# Substitutions in a minibinder against a DUF2442 domain-containing protein

The target is a DUF2442 domain-containing protein from Hyphomicrobiales.

Target sequence: MPRLAAARPLAGLSVAVDWAEGPRRGRSEIIDLSPLIGQFRIYAPLRDDPALFADLVLADEGETLEWDGGRIDMAATSVERLAEEQMTGADFEAFLRRNNLTRHAAAAELGRSLRAIQGYVASQSPIPRVVALACRGFEAGKHAGSSSP

Starting binder sequence: MSEERREKLEEFREELEEMQEEAREIKKNSPDGEGPIKKLMEKFEKLVKFVEKNGLETPETMFELQHLFHRIERLYRRYKKRKEEEERRRRRR

Predicted starting complex, target first:
Amino acid sequence: MPRLAAARPLAGLSVAVDWAEGPRRGRSEIIDLSPLIGQFRIYAPLRDDPALFADLVLADEGETLEWDGGRIDMAATSVERLAEEQMTGADFEAFLRRNNLTRHAAAAELGRSLRAIQGYVASQSPIPRVVALACRGFEAGKHAGSSSP
Amino acid sequence: MSEERREKLEEFREELEEMQEEAREIKKNSPDGEGPIKKLMEKFEKLVKFVEKNGLETPETMFELQHLFHRIERLYRRYKKRKEEEERRRRRR
């Protein structure tokens, strides 16, 4: 069961978290919650109320994020899923290396300019979500099409 | 969307909100027995059946059900921890 040791609200519906337990134990990272907050109506009050979002509390021994006195909550498992879908610049560089892709080859495979690819590698922020999903789609297609000789 | 399906979704959301409020009250009041939590879980099971019978499964309704279920599970865990602490204190007397 994933658990958070700390969570701090940031601008843009993001949170800075420290993981206490689970696959991401020991990591400190910034996670954009907006895909979930934007998708489901139970989070609608957070979209237009930065002060309410900032009133974030960690609850249930780190298993839950709460707002509005507990009226609104988000499970740490949901936060973990969002974190797994994100890619940092370092994650993207590791993706290139494990797939033996030069930056030029990655530009061709992902349908991006070389300048964009170089920007992702250097990024201090998560790379665009659509690019992160494309990277996962590339690897899923590569493994699905592979067979042992 | 049919008018009948829309009416059933409204019934779902009204019941869901009532159950969310009930869960918040249980957490606030910290009842001495697990009876209120059990009753809320029974209502939840009926709500799941209502969704299945009326074909209301969507990504949104399934997420809302999962969210409520996890809230009820947290009530159980909180209750059990409180009772274990109370029992430990009684044995120290």

All structures and binding effects described here are computed predictions, not measurements.

## R77Y

R77, on binder helix 3, forms a salt bridge with target E63. With R77Y included, the binder is predicted to track the starting design closely. The tyrosine hydrogen-bonds to target E61, while the pose shifts and binder R74 loses its contacts with target T64 and D73. Gains and losses may cancel, and R77 stays.

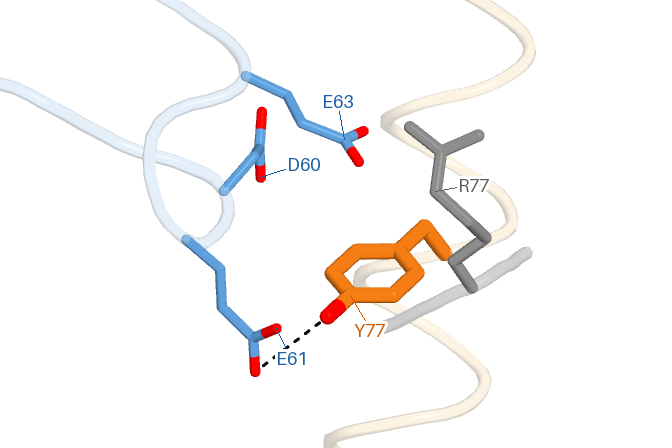
R77Y near target D60, E61 and E63, with the old side chain gray, the new one orange and target residues blue. Only one of the repeated predictions is pictured each time, with dashes for its possible hydrogen bonds; some don't hold up in repeat predictions, and the text doesn't count them.

## E64Q

Binder E64, also on helix 3, only grazes target R41 and I42. In the E64Q mutant, modelled binding is about as strong as in the starting design. The glutamine cannot be placed reliably, but the result suggests that the charge matters little at this stage. E64 is retained.

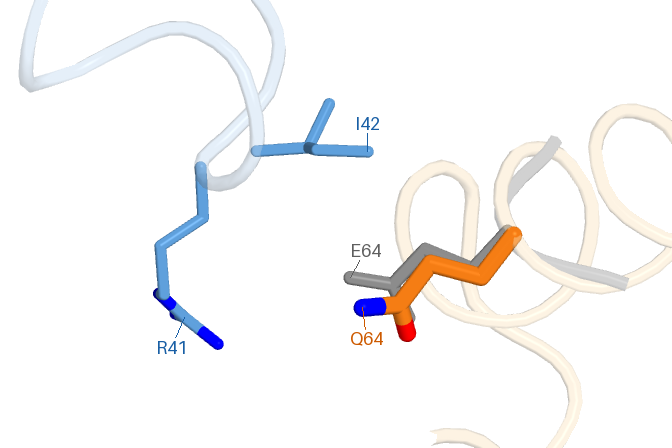
E64Q beside target R41 and I42.

## F63M

F63 on binder helix 3 rests against target F40, I42 and Y43. The predicted outcome for F63M, compared with the starting design, is a loss. The new contacts are uncertain, but a flexible methionine may cover this hydrophobic patch less well than a flat ring. F63 stays.

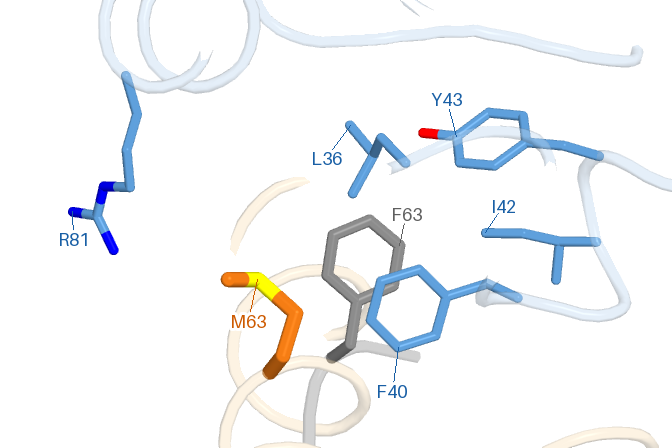
F63M with target L36, F40, I42 and Y43.

## R24K

R24 on binder helix 1 lies against target R71, bringing positive charges together. If R24K is tested, it should come out level with the starting design. No dependable pose emerges, though lysine keeps the charge and presumably any repulsion. The substitution is not adopted.

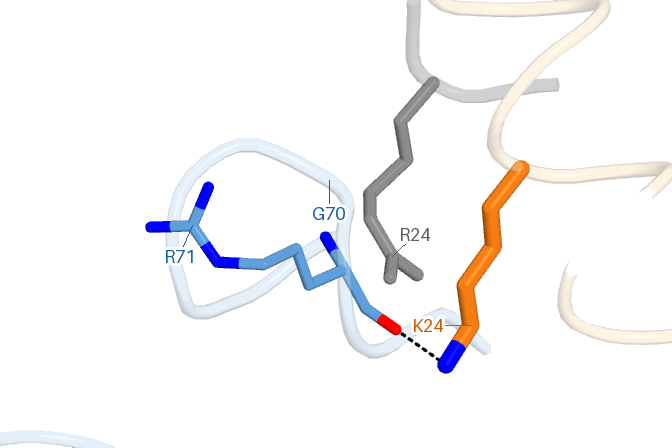
R24K beside target G70 and R71.

## R13W

Binder R13, on helix 1, also meets a like charge, leaning on target R41. The computed result for R13W is tighter binding than in the starting design.

The tryptophan still lies against target R41, probably replacing repulsion with the favorable contact an aromatic face can offer an arginine. Elsewhere, binder E21 gains a salt bridge with target R71, and binder R24 reaches target G69 and G70, while binder R74 leaves target T64. This mutant becomes the best design so far.

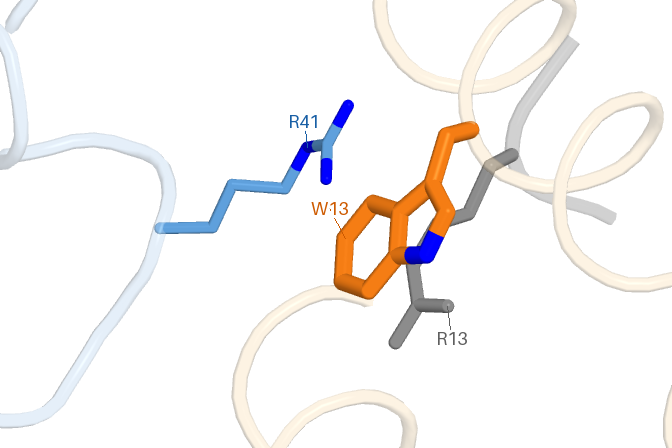
R13W next to target R41.

## E45I

E45, on binder helix 2, has no persistent contact with the target. E45I yields a binder predicted to grip far less firmly than the best design so far. Its pose is unresolved, and interface contacts do not explain the loss. E45 stays.

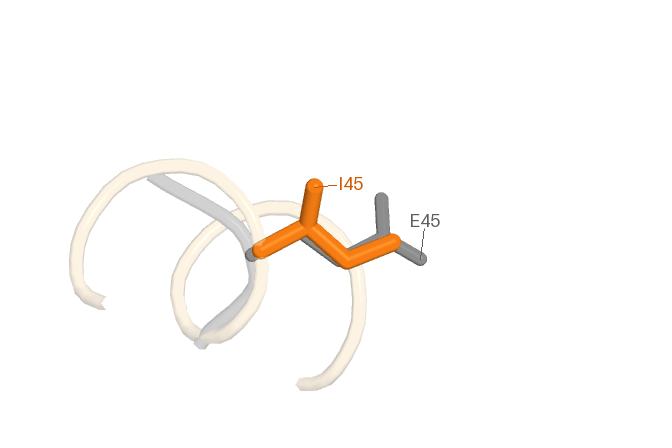
E45I, with no target residue close enough to draw.

## R78F

In the best design so far, R78 on helix 3 forms a salt bridge with target D60. As long as R78F is included, the binder is expected to underperform that design by a wide margin. The ring's position is uncertain, but it cannot pair with a carboxylate as arginine does, which may account for the loss. R78 is kept.

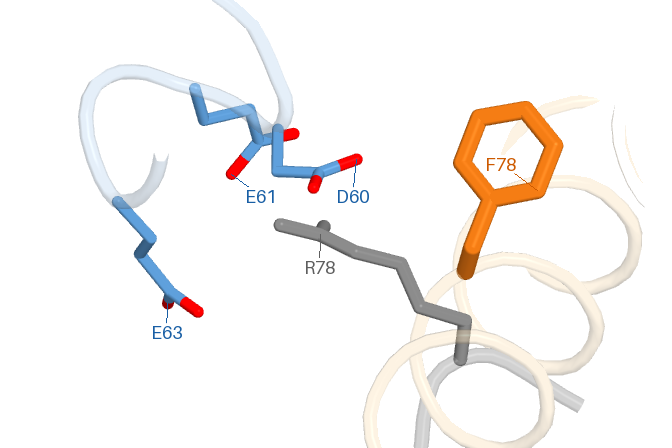
R78F near target D60, E61 and E63.

## F63V

Binder F63 now touches target L36, F40 and Y43. In the F63V mutant, predicted binding is far weaker than in the best design so far. No reliable structure shows why, but valine is probably too short to span the patch, and its branched side chain suits helices poorly. F63 again stays.

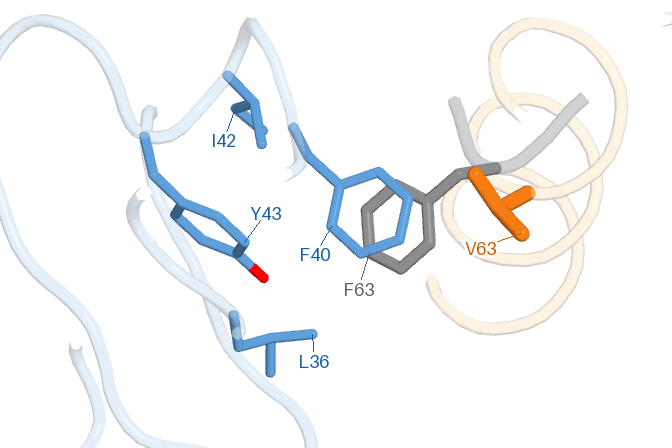
F63V with target L36, F40, I42 and Y43.

## R24Y

Binder R24 now lies along the target's G69–G70–R71 loop, hydrogen-bonding to the G69 backbone while remaining near the charge of target R71. The computed outcome for R24Y, against the best design so far, is a large gain.

The tyrosine gives up the hydrogen bond but rests on target G70 and R71. Since lysine makes no clear difference here, the likely benefit is the exchange of a repelling charge for a ring that can lie against glycine and arginine. R24Y is carried forward with R13W.

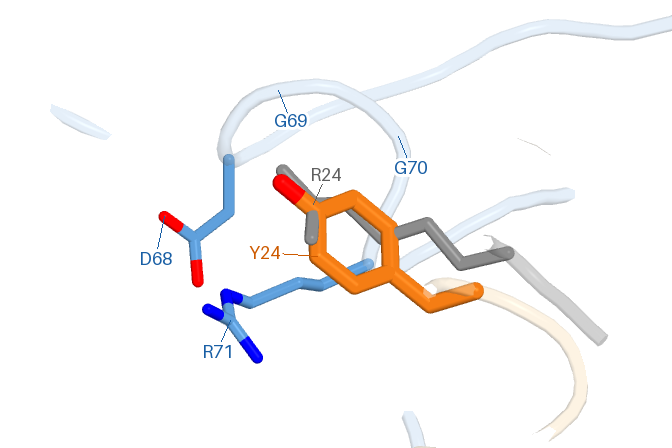
R24Y beside target D68, G69, G70 and R71.

## E60R

E60 on binder helix 3 sits against target R41. If E60R is tested, it should come out behind the best design so far. The arginine contacts target F40 instead, and a positive charge near target R41 is plausibly less welcome than a negative one. E60 remains.

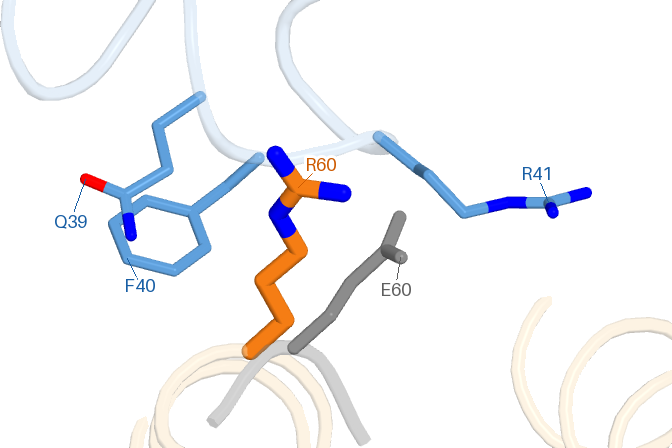
E60R near target Q39, F40 and R41.

## E21R

E21 on binder helix 1 makes a salt bridge with target R71. For E21R, computed binding is essentially unaltered from the best design so far. The arginine finds no lasting partner, which suggests that the original bridge contributes little. The substitution is set aside.

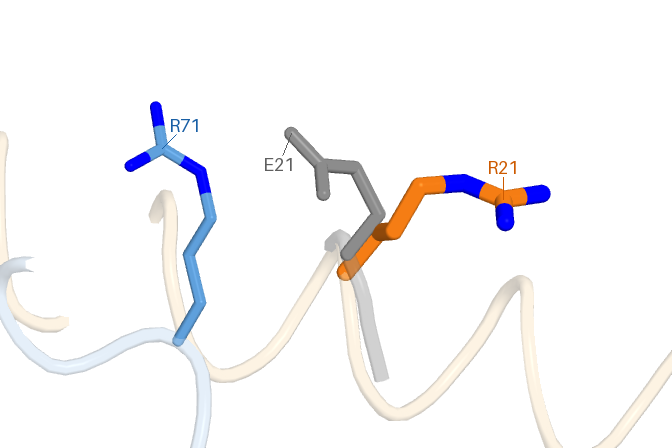
E21R with target R71.

## E64W

Binder E64 now touches target I42 and hydrogen-bonds to the backbone of target R41 and I42. E64W yields a binder expected to hold the target far less firmly than the best design so far. The new contacts are unknown. Glutamine's tolerance in the starting design hints that bulk or lost hydrogen bonding matters more than lost charge. E64 stays.

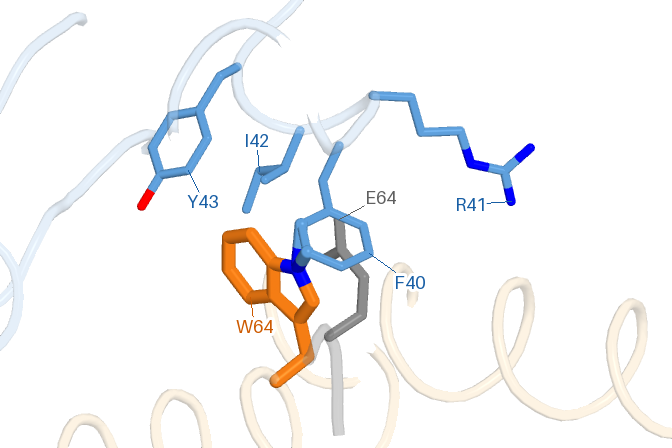
E64W with target F40, R41, I42 and Y43.

## H67F

H67 on binder helix 3 touches target I42 and hydrogen-bonds to both the backbone and side chain of target D73. With H67F included, the binder is predicted to outbind the best design so far.

The phenylalanine settles against target F40, I42 and Y43, and this hydrophobic contact apparently outweighs the lost hydrogen bonds. Its neighbors adjust: binder E64 gains target F40 but loses its hydrogen bond to target I42, and binder F63 leaves target L36 and Y43. Binder R74 reaches target A75, and binder R78 regains a salt bridge with target D60. H67F joins R13W and R24Y.

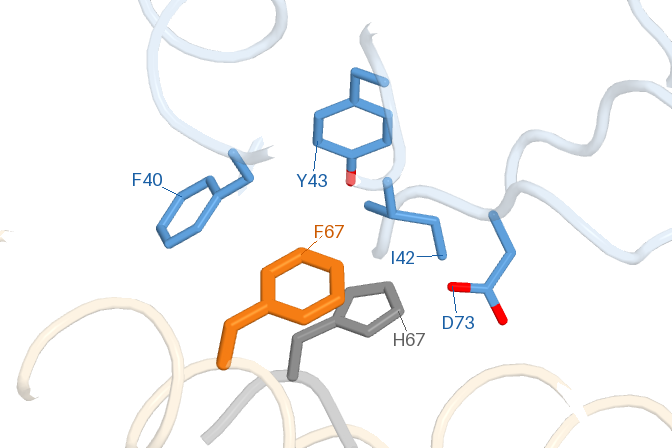
H67F among target F40, I42, Y43 and D73.

## P59E

P59 on binder helix 3 makes no consistent target contact. In the P59E mutant, modelled binding is about as strong as in the best design so far. The glutamate also finds no partner, the likely reason for the tie. P59 is retained.

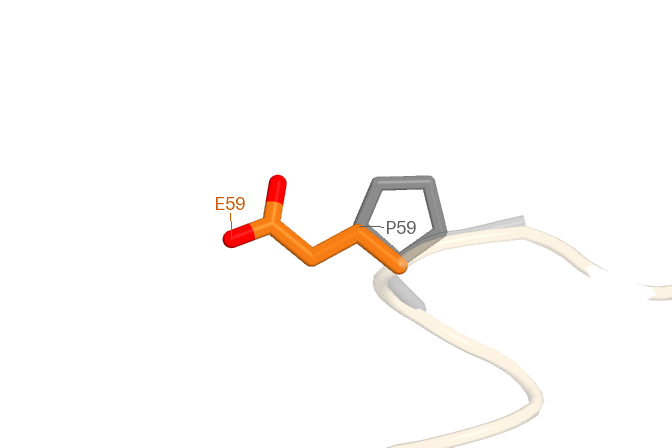
P59E, with no target residue within drawing range.

## E52K

E52 on binder helix 2 has no regular partner on the target. The predicted outcome for E52K, relative to the best design so far, is a wash. The lysine has none either, so the target probably feels little of the charge reversal. E52 stays.

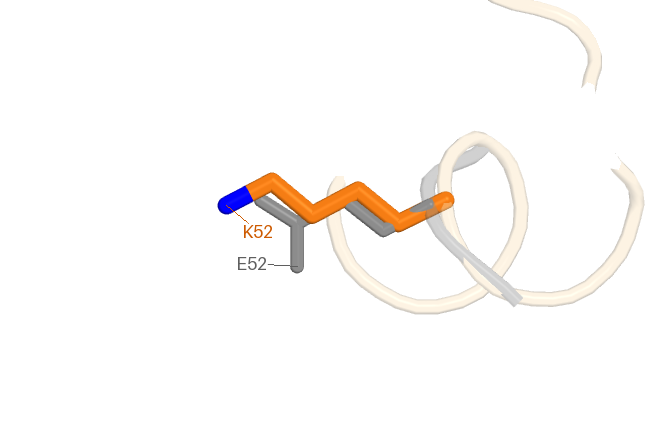
E52K, with no target residue near enough to show.

## R71K

Binder R71, on helix 3, forms a salt bridge with target D73 and hydrogen-bonds to the backbone of target G70 and R71. If R71K is tested, it should come out far behind the best design so far.

The lysine keeps the salt bridge but loses the backbone hydrogen bonds, and binder K27 trades target D60 for D73. Charge alone seems insufficient: arginine's broad guanidinium group can reach partners that lysine's amine may be unable to span. The arginine is kept.

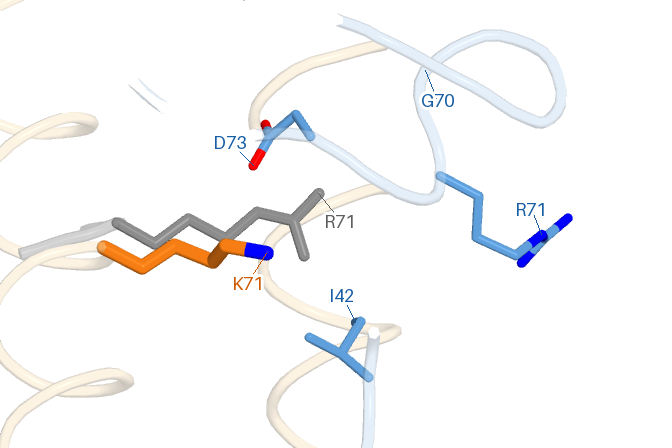
Binder R71K with target I42, G70, R71 and D73.

## H70R

H70 on binder helix 3 does not steadily engage the target. Computed binding for H70R is about the same as for the best design so far. The arginine likewise makes no lasting contact, which probably explains the result, and it is not adopted.

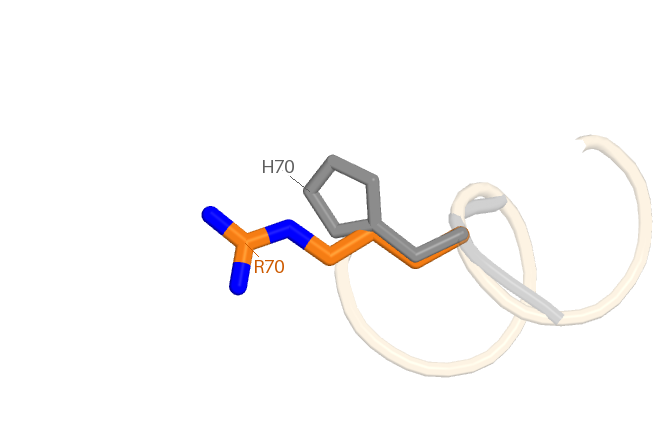
H70R, with no target residue close enough to appear.

## The final design

The best design overall combines R13W, R24Y and H67F. It is predicted to bind far better than the starting design, and its interface is modelled with confidence.

Final binder sequence: MSEERREKLEEFWEELEEMQEEAYEIKKNSPDGEGPIKKLMEKFEKLVKFVEKNGLETPETMFELQFLFHRIERLYRRYKKRKEEEERRRRRR

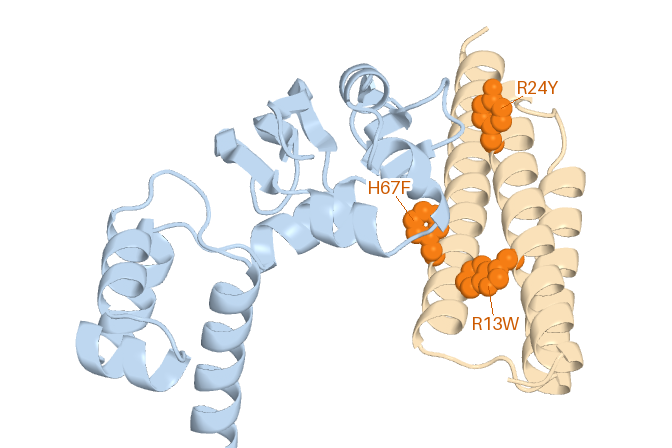
The final complex, with the target pale blue, the binder pale orange and the side chains changed by R13W, R24Y and H67F as orange spheres.

## What the target wants from a binder

On binder helix 1, the predictions favor aromatic rings over positive charges opposite the target's arginines: W13 against target R41, and Y24 against target G70 and R71. On helix 3, they favor phenylalanines at 63 and 67, which together cover target F40, I42 and Y43. Beside this patch, glutamate suits binder position 60, and a modest polar side chain appears to suit position 64.

Farther along helix 3, the predictions favor arginines facing the target's acids. Binder R71 engages target D73 and the neighboring loop backbone, while binder R78 pairs with target D60.

The binder substitutions to avoid, by these predictions, are methionine or valine at 63, arginine at 60, tryptophan at 64, lysine at 71 and phenylalanine at 78. Isoleucine at 45 is also disfavored, a warning that a position without steady target contact is not always free to change.